# Side-chain replacements in a minibinder against a Eubacteriales phosphatase domain

The target is a phosphotyrosine protein phosphatase I domain-containing protein from Eubacteriales, and the sequence shown may cover just one domain.

Target sequence: MKILFVCTGNTCRSPLAQGLATHYLPESFEISSSGISAYEGQPVSENAVQALKEKKIDIRNNKAVKLHEKLLRDADYVFAMTKKHEHYLVNAYPEFRSKITRLGDFVGCNKDISDPWGGSLDDYKDCAKELEEMLLILAEKLDKSTENSWR

Starting binder, 69 residues: NRRRELIQKIINTIFRLRRLIRQLIRFLREAEEDEDGDEQQEEAYIEFMLQEIKDLIEKIIELIRELLQ

Predicted structure:
């Protein structure tokens, strides 16, 4: 099962989401992330790397990937960090609407992931904690979906 | 120092704004040259980038207001 996380630059929020989801979801899941306006190859923010270091999750070698159609086509789930990201995705790629959802909506939290960019390490840690809470719910929902498909 | 932190946030946000503007300009030039481009995708991207730029400008203004308090 392939999951794609999408934010603006792919150096802050979606790398955090990718690292946390890779850590918490089963190894059978392929987790990736991308940015709508990413500079291809740009390194992850140092604060994002440090925010996950205390959790022993290493994202230092992640590089920004600019969003393109093949990433959306290959994914089973596409999770936007915010409503604005979701709005862009469904307008630019209406053929993939059925797999595109804001992460907060999918997990029942009805909120955006706050943008920590330009903030302190504590801002990034708060973002990581928010994402961790949502991704634990995501893992449970996907396990229930897998169980139902066996029936 | 809170004041120093606010100044650094303002500086970093201005650099991000400059980067987004350059990306949008580059995109507009490339879209002009590509007659077969998807107009819906191009329009959606422009709308997204303009909103991101607007949000950064508003953030800079709020940070400056906080600094002046």
């Amino acid at each position: 099962m392939k999951i794609l996380f999408v934010c603006t630059g792919n150096t802050c929020r979606s790398p955090l989401a990718q690292g946390l989801a890779t850590h918490y979801l089963p190894e059978s899941f392929e987790i990736s992330s991308s940015g709508i306006s990413a500079y291809e190859g740009q390194p992850v923010s140092e604060n994002a790397v440090q925010a996950l270091k205390e959790k022993k999750i290493d994202i230092r070698n992640n590089k920004a990937v600019k969003l393109h159609e093949k990433l959306l086509r290959d994914a089973d789930y596409v999770f936007a960090m915010t409503k604005k990201h979701e709005h862009y995705l469904v307008n630019a790629y209406p053929e993939f609407r059925s797999k595109i959802t804001r992460l907060g909506d999918f997990v029942g939290c009805n909120k955006d992931i706050s943008d920590p960019w330009g903030g302190s390490l504590d801002d990034y840690k708060d973002c990581a904690k928010e994402l961790e809470e949502m991704l634990l719910i995501l893992a449970e929902k996907l396990d229930k979906s897998t169980e139902n498909s066996w029936r | 120092n809170r004041r120093r932190e606010l100044i650094q946030k303002i500086i970093n946000t201005i650099f991000r704004l400059r980067r987004l503007i350059r990306q949008l300009i580059r995109f507009l030039r490339e879209a002009e040259e590509d007659e077969d481009g998807d107009e819906q995708q191009e329009e959606a991207y422009i709308e997204f980038m303009l909103q991101e730029i607007k949000d950064l400008i508003e953030k800079i203004i709020e940070l400056i207001r906080e600094l002046l308090q």

The site centers on the target's Thr8 and is bordered by loops carrying Ile36 and Ser37 on one hand and Asp115 and Trp117 on the other, along with a helix running through Lys84, Tyr88 and Ala92. The binder meets it with two helices.

Every structure and binding outcome here is computed, and nothing has been measured. Each candidate is made from the running best, initially the starting binder, and compared with it. Replacements always refer to the binder.

## F15Y+Q40R+Y45F

Q: Is the binder with F15Y+Q40R+Y45F predicted to be weaker or stronger?

A: Neither, so the starting binder stays. Position 15 in helix 1 holds no lasting contact as either residue. In helix 2, Arg40 trades a hydrogen bond to the target's Asn91 backbone for a salt bridge with Glu95. Phe45 rests against the target's Ile36, Ser37 and Tyr88 as tyrosine does, suggesting that the hydroxyl is dispensable.

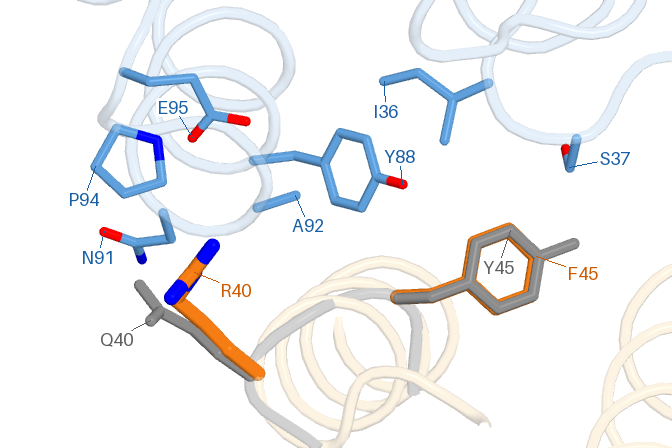
Y45F and Q40R with target Ile36, Tyr88, Asn91 and Glu95, showing old side chains in gray, new ones in orange and target residues in blue. Dashes in these pictures mark polar contacts in a single prediction; the text follows the consensus of the predictions, so the two can differ.

## T13Q

Q: What effect does T13Q have on predicted affinity?

A: None that is discernible, and it is set aside. Thr13 in helix 1 only grazes the target's Trp117, whereas the longer glutamine lies against it and hydrogen-bonds to its backbone. Meanwhile, binder Gln40 loses touch with target Pro94.

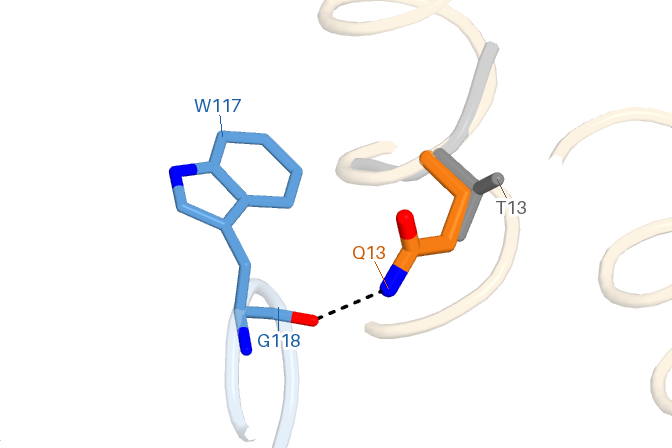
T13Q with target Trp117 and Gly118.

## K59R

Q: With K59R, is the binder expected to become less sticky toward the target?

A: No, about equally sticky, and the running best stands. Lys59 in helix 2 just brushes the target's Trp117, and arginine finds no regular partner. Both are positively charged, and the position probably matters little to the interface.

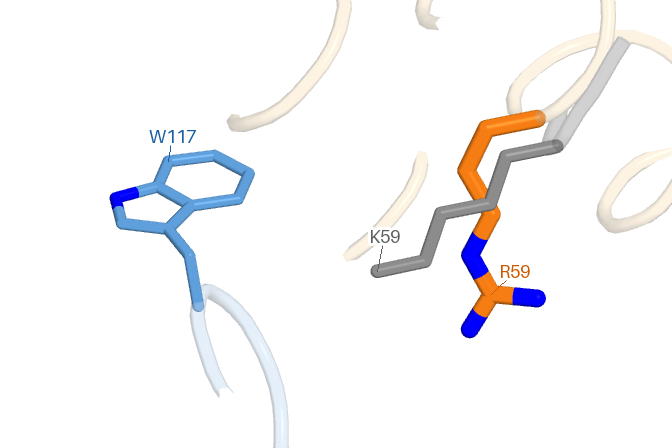
K59R with target Trp117.

## D55L

Q: Is D55L worth synthesizing if the goal is tighter binding?

A: Probably not; predicted binding looks unchanged, and it is not kept. Leucine gives up the salt bridge from Asp55 in helix 2 to the target's Lys84. Binder Phe48 gains contact with that lysine, while Glu52 keeps touching target Thr8 without its hydrogen bond. The salt bridge appears expendable here.

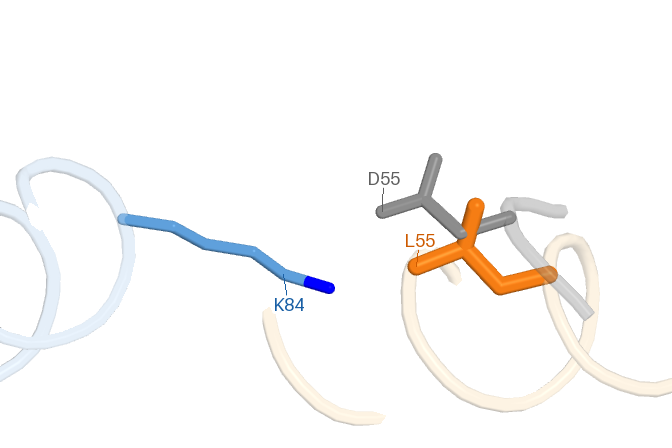
D55L with target Lys84.

## Q23Y

Q: Does Q23Y impair binding in the model?

A: Yes, severely, and it is dropped. Gln23 in helix 1 hydrogen-bonds to the backbone of the target's Ser37. Tyrosine loses that bond and leans on target Tyr39 instead. A slim, flexible amide probably suits this loop better than a bulky ring does.

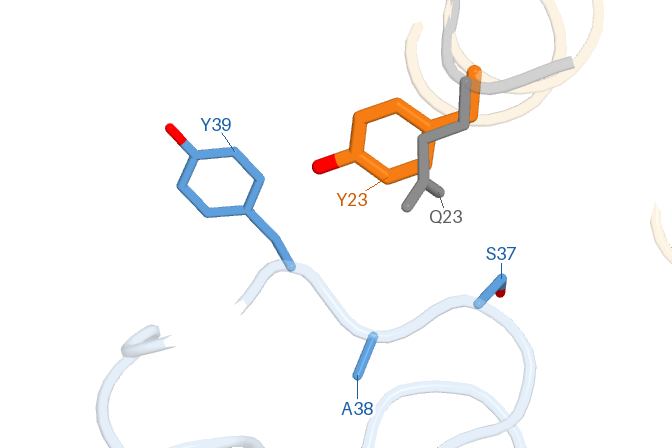
Q23Y with target Ser37, Ala38 and Tyr39.

## T13Q+Q40R+Q51L

Q: Is the binder with T13Q+Q40R+Q51L predicted to be weaker or stronger?

A: Stronger, and this candidate becomes the running best. Gln13 hydrogen-bonds to the target's Trp117 backbone. Nearby, binder Lys9 gains a salt bridge with target Asp123, and binder Asn12 bonds to the Gly118 backbone. In helix 2, Arg40 gives up glutamine's hold on target Asn91 and Pro94, while Leu51 maintains contact with Lys84, whose hydrocarbon stem could suit leucine. T13Q alone makes no clear difference, so no single replacement can take the credit.

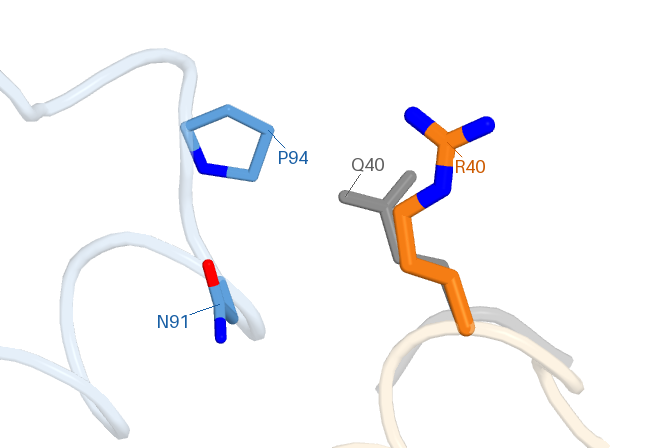
Q40R with target Asn91 and Pro94.

## D34E

Q: How does D34E affect computed affinity?

A: Not discernibly, and it is left out. Position 34 lies in the binder's loop, where neither acidic side chain engages the target. A salt bridge appears between binder Arg40 and target Glu95, with no evident benefit.

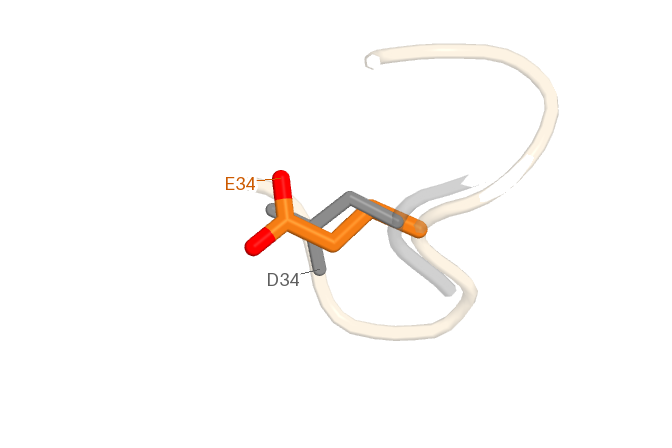
D34E, with no target residue close enough to draw.

## N12L+A44V+E52S

Q: With N12L+A44V+E52S, is the binder expected to become less sticky?

A: Yes, much less, and the running best stands. Leu12 touches the target's Trp117 but cannot reproduce asparagine's hydrogen bond to Gly118, and the polar links from binder Lys9 and Gln13 disappear too. Val44 brings extra bulk to alanine's place against target Tyr88, Asn91 and Ala92. Ser52 hydrogen-bonds to target Lys84 but loses glutamate's salt bridge there and its bond to Thr8. Any of these could contribute.

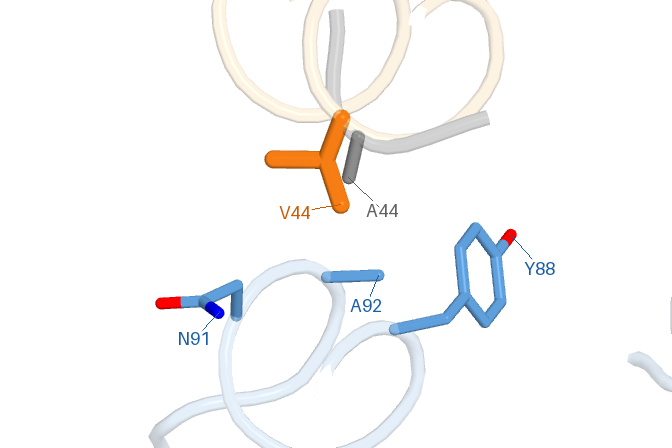
A44V with target Tyr88, Asn91 and Ala92.

## R40I+L51H+D55N

Q: Is R40I+L51H+D55N worth synthesizing for tighter binding?

A: No, it is predicted to bind far worse and is discarded. Ile40, like arginine, only skims the target's Asn91, and His51 remains against Lys84. Neutral Asn55 loses its salt bridge to that lysine, as does the unchanged binder Glu52. Since D55L is tolerated, the wider disruption around Lys84 is a likelier cause than losing the Asp55 charge alone.

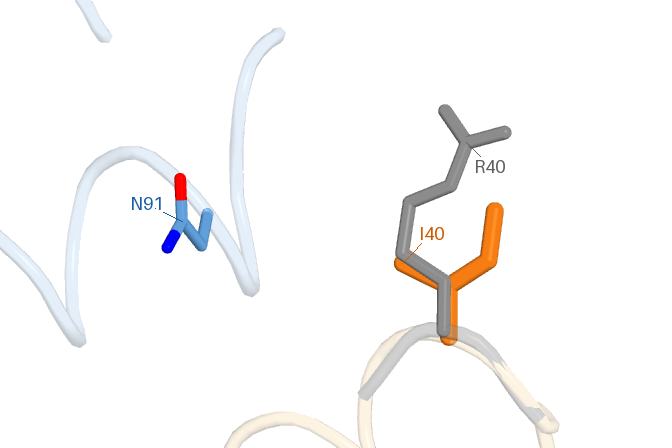
R40I with target Asn91.

## L20F+Y45F

Q: Does L20F+Y45F impair predicted binding?

A: No, it improves it, and this candidate becomes the running best. Leu20 in helix 1 has no consistent partner, but the larger phenylalanine reaches the target's Thr8. Phe45 preserves tyrosine's contacts with target Ile36, Ser37 and Tyr88. Filling space beside Thr8 is a plausible explanation, though neither replacement is tested alone.

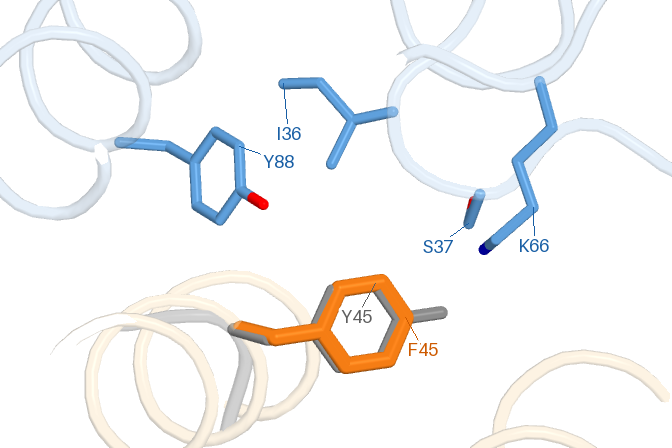
Y45F with target Ile36, Ser37, Lys66 and Tyr88.

## Q23M+L51M+E52R

Q: Is the binder with Q23M+L51M+E52R predicted to be weaker or stronger?

A: Far weaker, and it is dropped. The model cannot place this candidate reliably, so its contacts are unknown. Met23 lacks the amide that bonds to the target's Ser37, Met51 replaces a leucine lying against Lys84, and Arg52 reverses the charge that pairs with that lysine. Lost hydrogen bonding and charge repulsion are both possible causes.

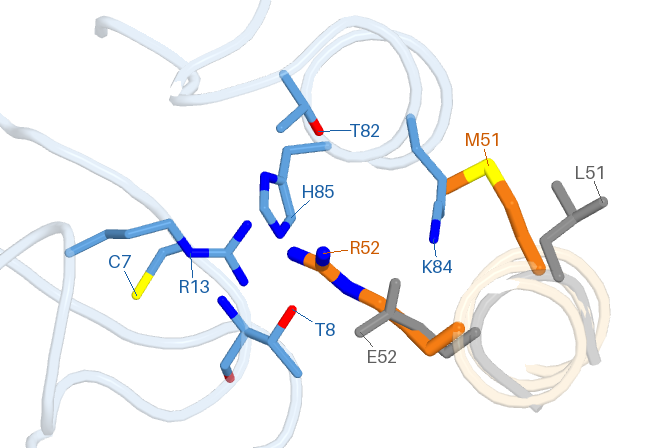
E52R and L51M, laid onto the earlier design's pose, with target Thr8, Arg13, Lys84 and His85.

## D34N

Q: What effect does D34N have on predicted affinity?

A: No discernible effect, so the running best is unchanged. This binder loop position stays clear of the target with or without its charge, consistent with the D34E result.

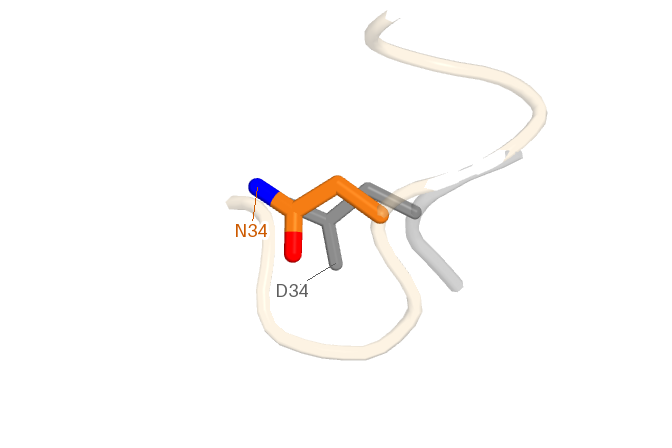
D34N, with no target residue close enough to draw.

## R16E+F20Y

Q: With R16E+F20Y, is the binder expected to become less sticky?

A: Yes, less sticky, and it is not kept. Arg16 in helix 1 forms a salt bridge with the target's Asp115, despite lying near the positive Arg13. Glutamate retains contact with target Trp117 but forfeits the bridge. Tyr20 still meets target Thr8, now carrying a polar hydroxyl. The lost charge pair may outweigh any relief from repulsion, although the hydroxyl could also be costly.

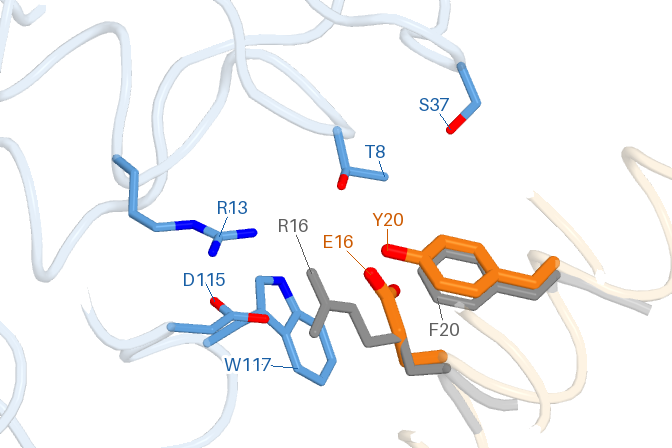
R16E and F20Y with target Thr8, Arg13, Asp115 and Trp117.

## Q13E+M49A

Q: Is Q13E+M49A worth synthesizing for tighter binding?

A: No, the prediction is that it binds worse, so the running best stays. Glu13 lacks glutamine's hydrogen-bond donor and loses the target's Trp117 backbone. In helix 2, Ala49 no longer reaches target Ser37 as methionine does. Binder Arg16 gains backbone bonds to target Asp115 and Trp117, but binder Lys9 loses Asp123. Either replacement could be responsible.

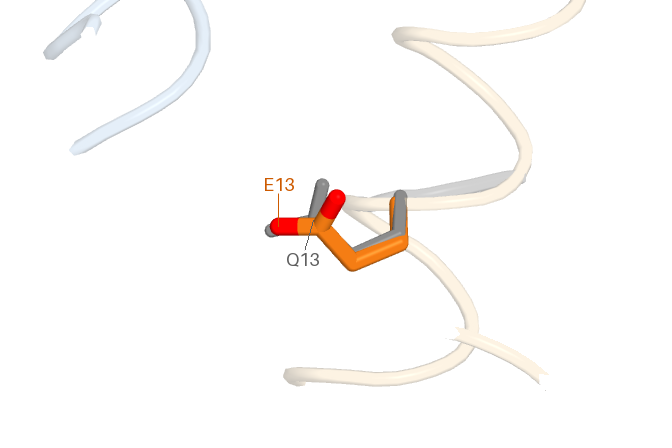
Q13E, with the old binder laid onto the new pose and no target residue close enough to draw.

## L56T

Q: Does L56T impair binding in the model?

A: No, it improves it, and this candidate becomes the running best. Neither leucine nor the smaller, more polar threonine at this helix 2 position makes lasting contact with the target. Elsewhere, binder Lys9 now touches target Gly119, and binder Glu52 sits more closely against Thr8. A subtle change in how the helices settle is possible, but direct contacts do not explain the gain.

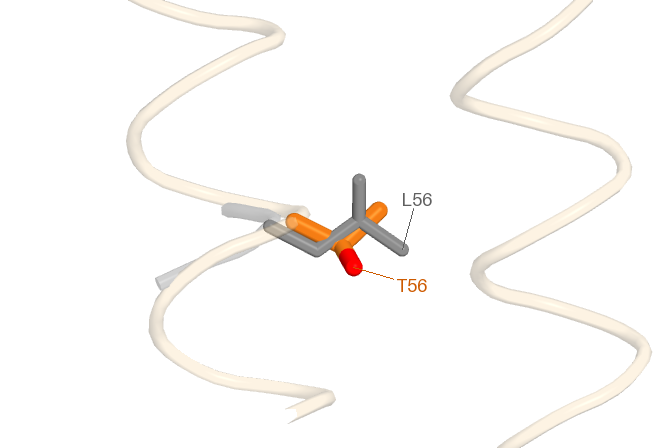
L56T, with no target residue close enough to draw.

## Q13T

Q: Is the binder with Q13T predicted to be weaker or stronger?

A: Weaker, so Gln13 stays. Returning to threonine removes the hydrogen bond to the target's Trp117 backbone. Binder Asn12 also loses Gly118, and binder Lys9 loses Gly119. Glutamine seems to support these neighboring contacts, a benefit that depends on context, since T13Q does little for the starting binder.

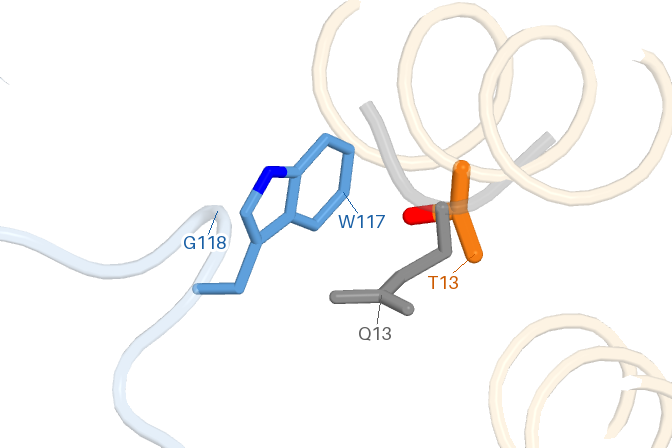
Q13T with target Trp117 and Gly118.

## E5N

Q: How does E5N affect computed affinity?

A: Not discernibly, and it is set aside. Glu5, early in helix 1, makes only glancing contact with the target's Ser120, and the shorter asparagine makes none that lasts. Binder Lys9 also loses Gly119, suggesting that both contacts are minor.

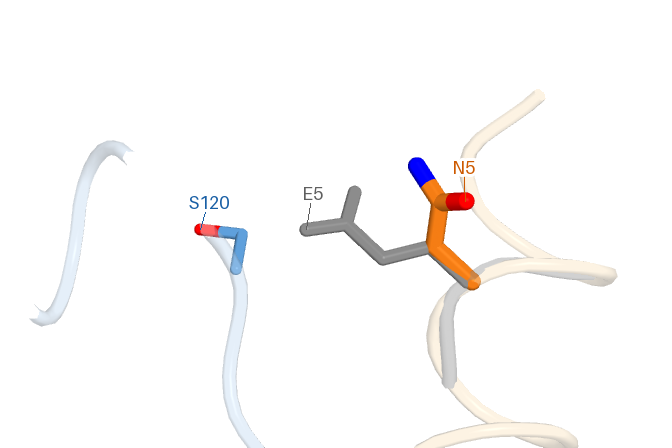
E5N with target Ser120.

## Q41Y+F48M

Q: With Q41Y+F48M, is the binder expected to become less sticky?

A: Yes, far less, and it is discarded. In helix 2, Tyr41 keeps glutamine's contacts with the target's Ala92 and Tyr93. Phe48 spans target Thr8, Ile36, Lys84, His85 and Tyr88, and methionine retains all but Thr8. Binder Lys9 and Asn12 lose their polar links, while Arg26 gains contacts with target Ser37 and Tyr39. A rigid ring may seat the binder better, though Tyr41 could share the blame.

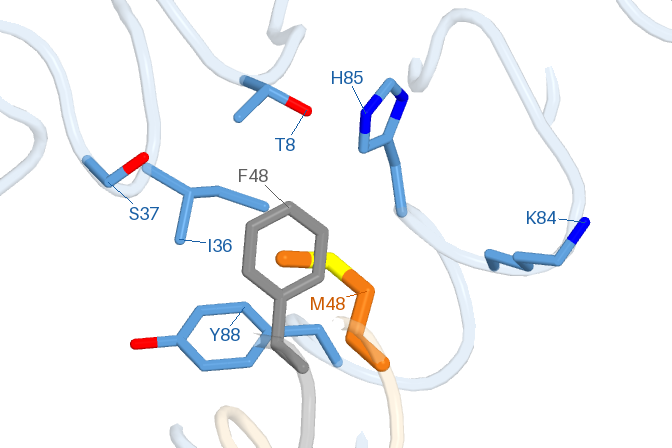
F48M with target Thr8, Ile36, Lys84, His85 and Tyr88.

## R19Y+A44S+F48M

Q: Is R19Y+A44S+F48M worth synthesizing for tighter binding?

A: No, it is predicted to bind far worse, and the running best stands. In helix 1, Tyr19 gives up arginine's contact with the target's Tyr39 and only brushes Thr8, Gly9 and Ser37. The polar Ser44 keeps target Tyr88 but loses Asn91 and Ala92. Met48 again misses Thr8, and binder Phe20 loses it too. F48M is common to this candidate and the previous one, which casts suspicion on it without isolating it.

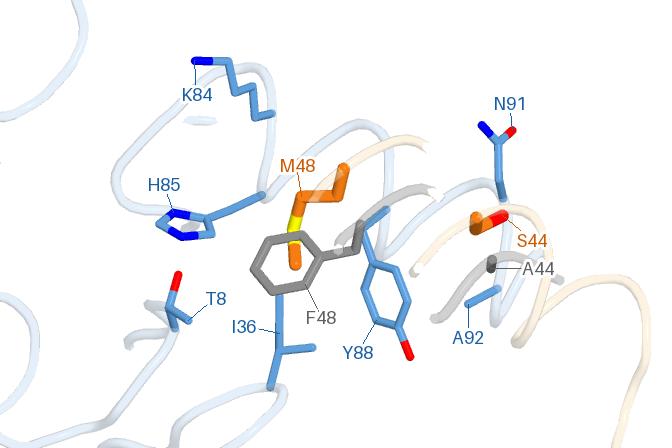
F48M and A44S with target Thr8, Ile36, Tyr88, Asn91 and Ala92.

## The resulting design

The overall best carries T13Q+L20F+Q40R+Y45F+Q51L+L56T. It is predicted to bind far better than the starting binder, with a confidently modelled interface.

Final sequence: NRRRELIQKIINQIFRLRRFIRQLIRFLREAEEDEDGDERQEEAFIEFMLLEIKDTIEKIIELIRELLQ

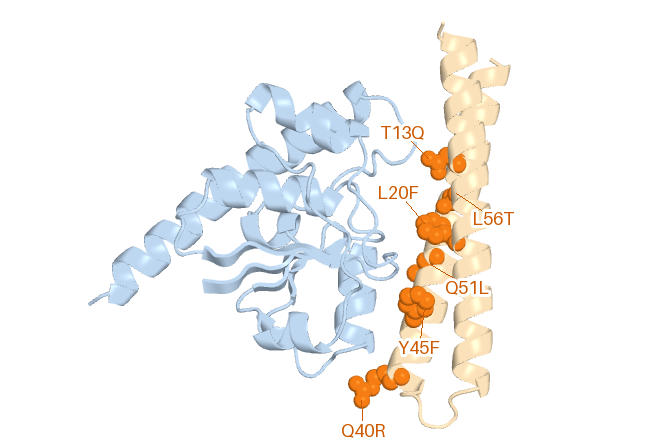
The final complex, with the target in pale blue, the binder in pale orange and side chains that differ from the start as orange spheres.

## What this target wants from a binder

The predictions favor an aromatic center, with binder Phe20 and Phe48 meeting target Thr8, and Phe45 and Phe48 covering Ile36 and Tyr88. Beside them, they favor a small nonpolar Ala44 against the target helix and a long Met49 reaching Ser37.

Along helix 1, they favor hydrogen-bonding amides: Asn12, Gln13 and Gln23 for the target backbone at Gly118, Trp117 and Ser37, respectively. Positive Lys9 and Arg16 pair with target Asp123 and Asp115. Around target Lys84, the favored arrangement is nonpolar Leu51 beside acidic Glu52, which also bonds to Thr8. Binder Asp55 appears more negotiable, and Thr56 is favored for reasons that remain unclear.

The clearest replacements to avoid are tyrosine at 23 and, in the improved design, threonine at 13. The predictions also argue against reversing the charge at 16 or 52, replacing Ala44 or removing the ring at 48, though that evidence comes only from combined replacements. The changes tried at binder positions 5, 34 and 59 offer no predicted gain.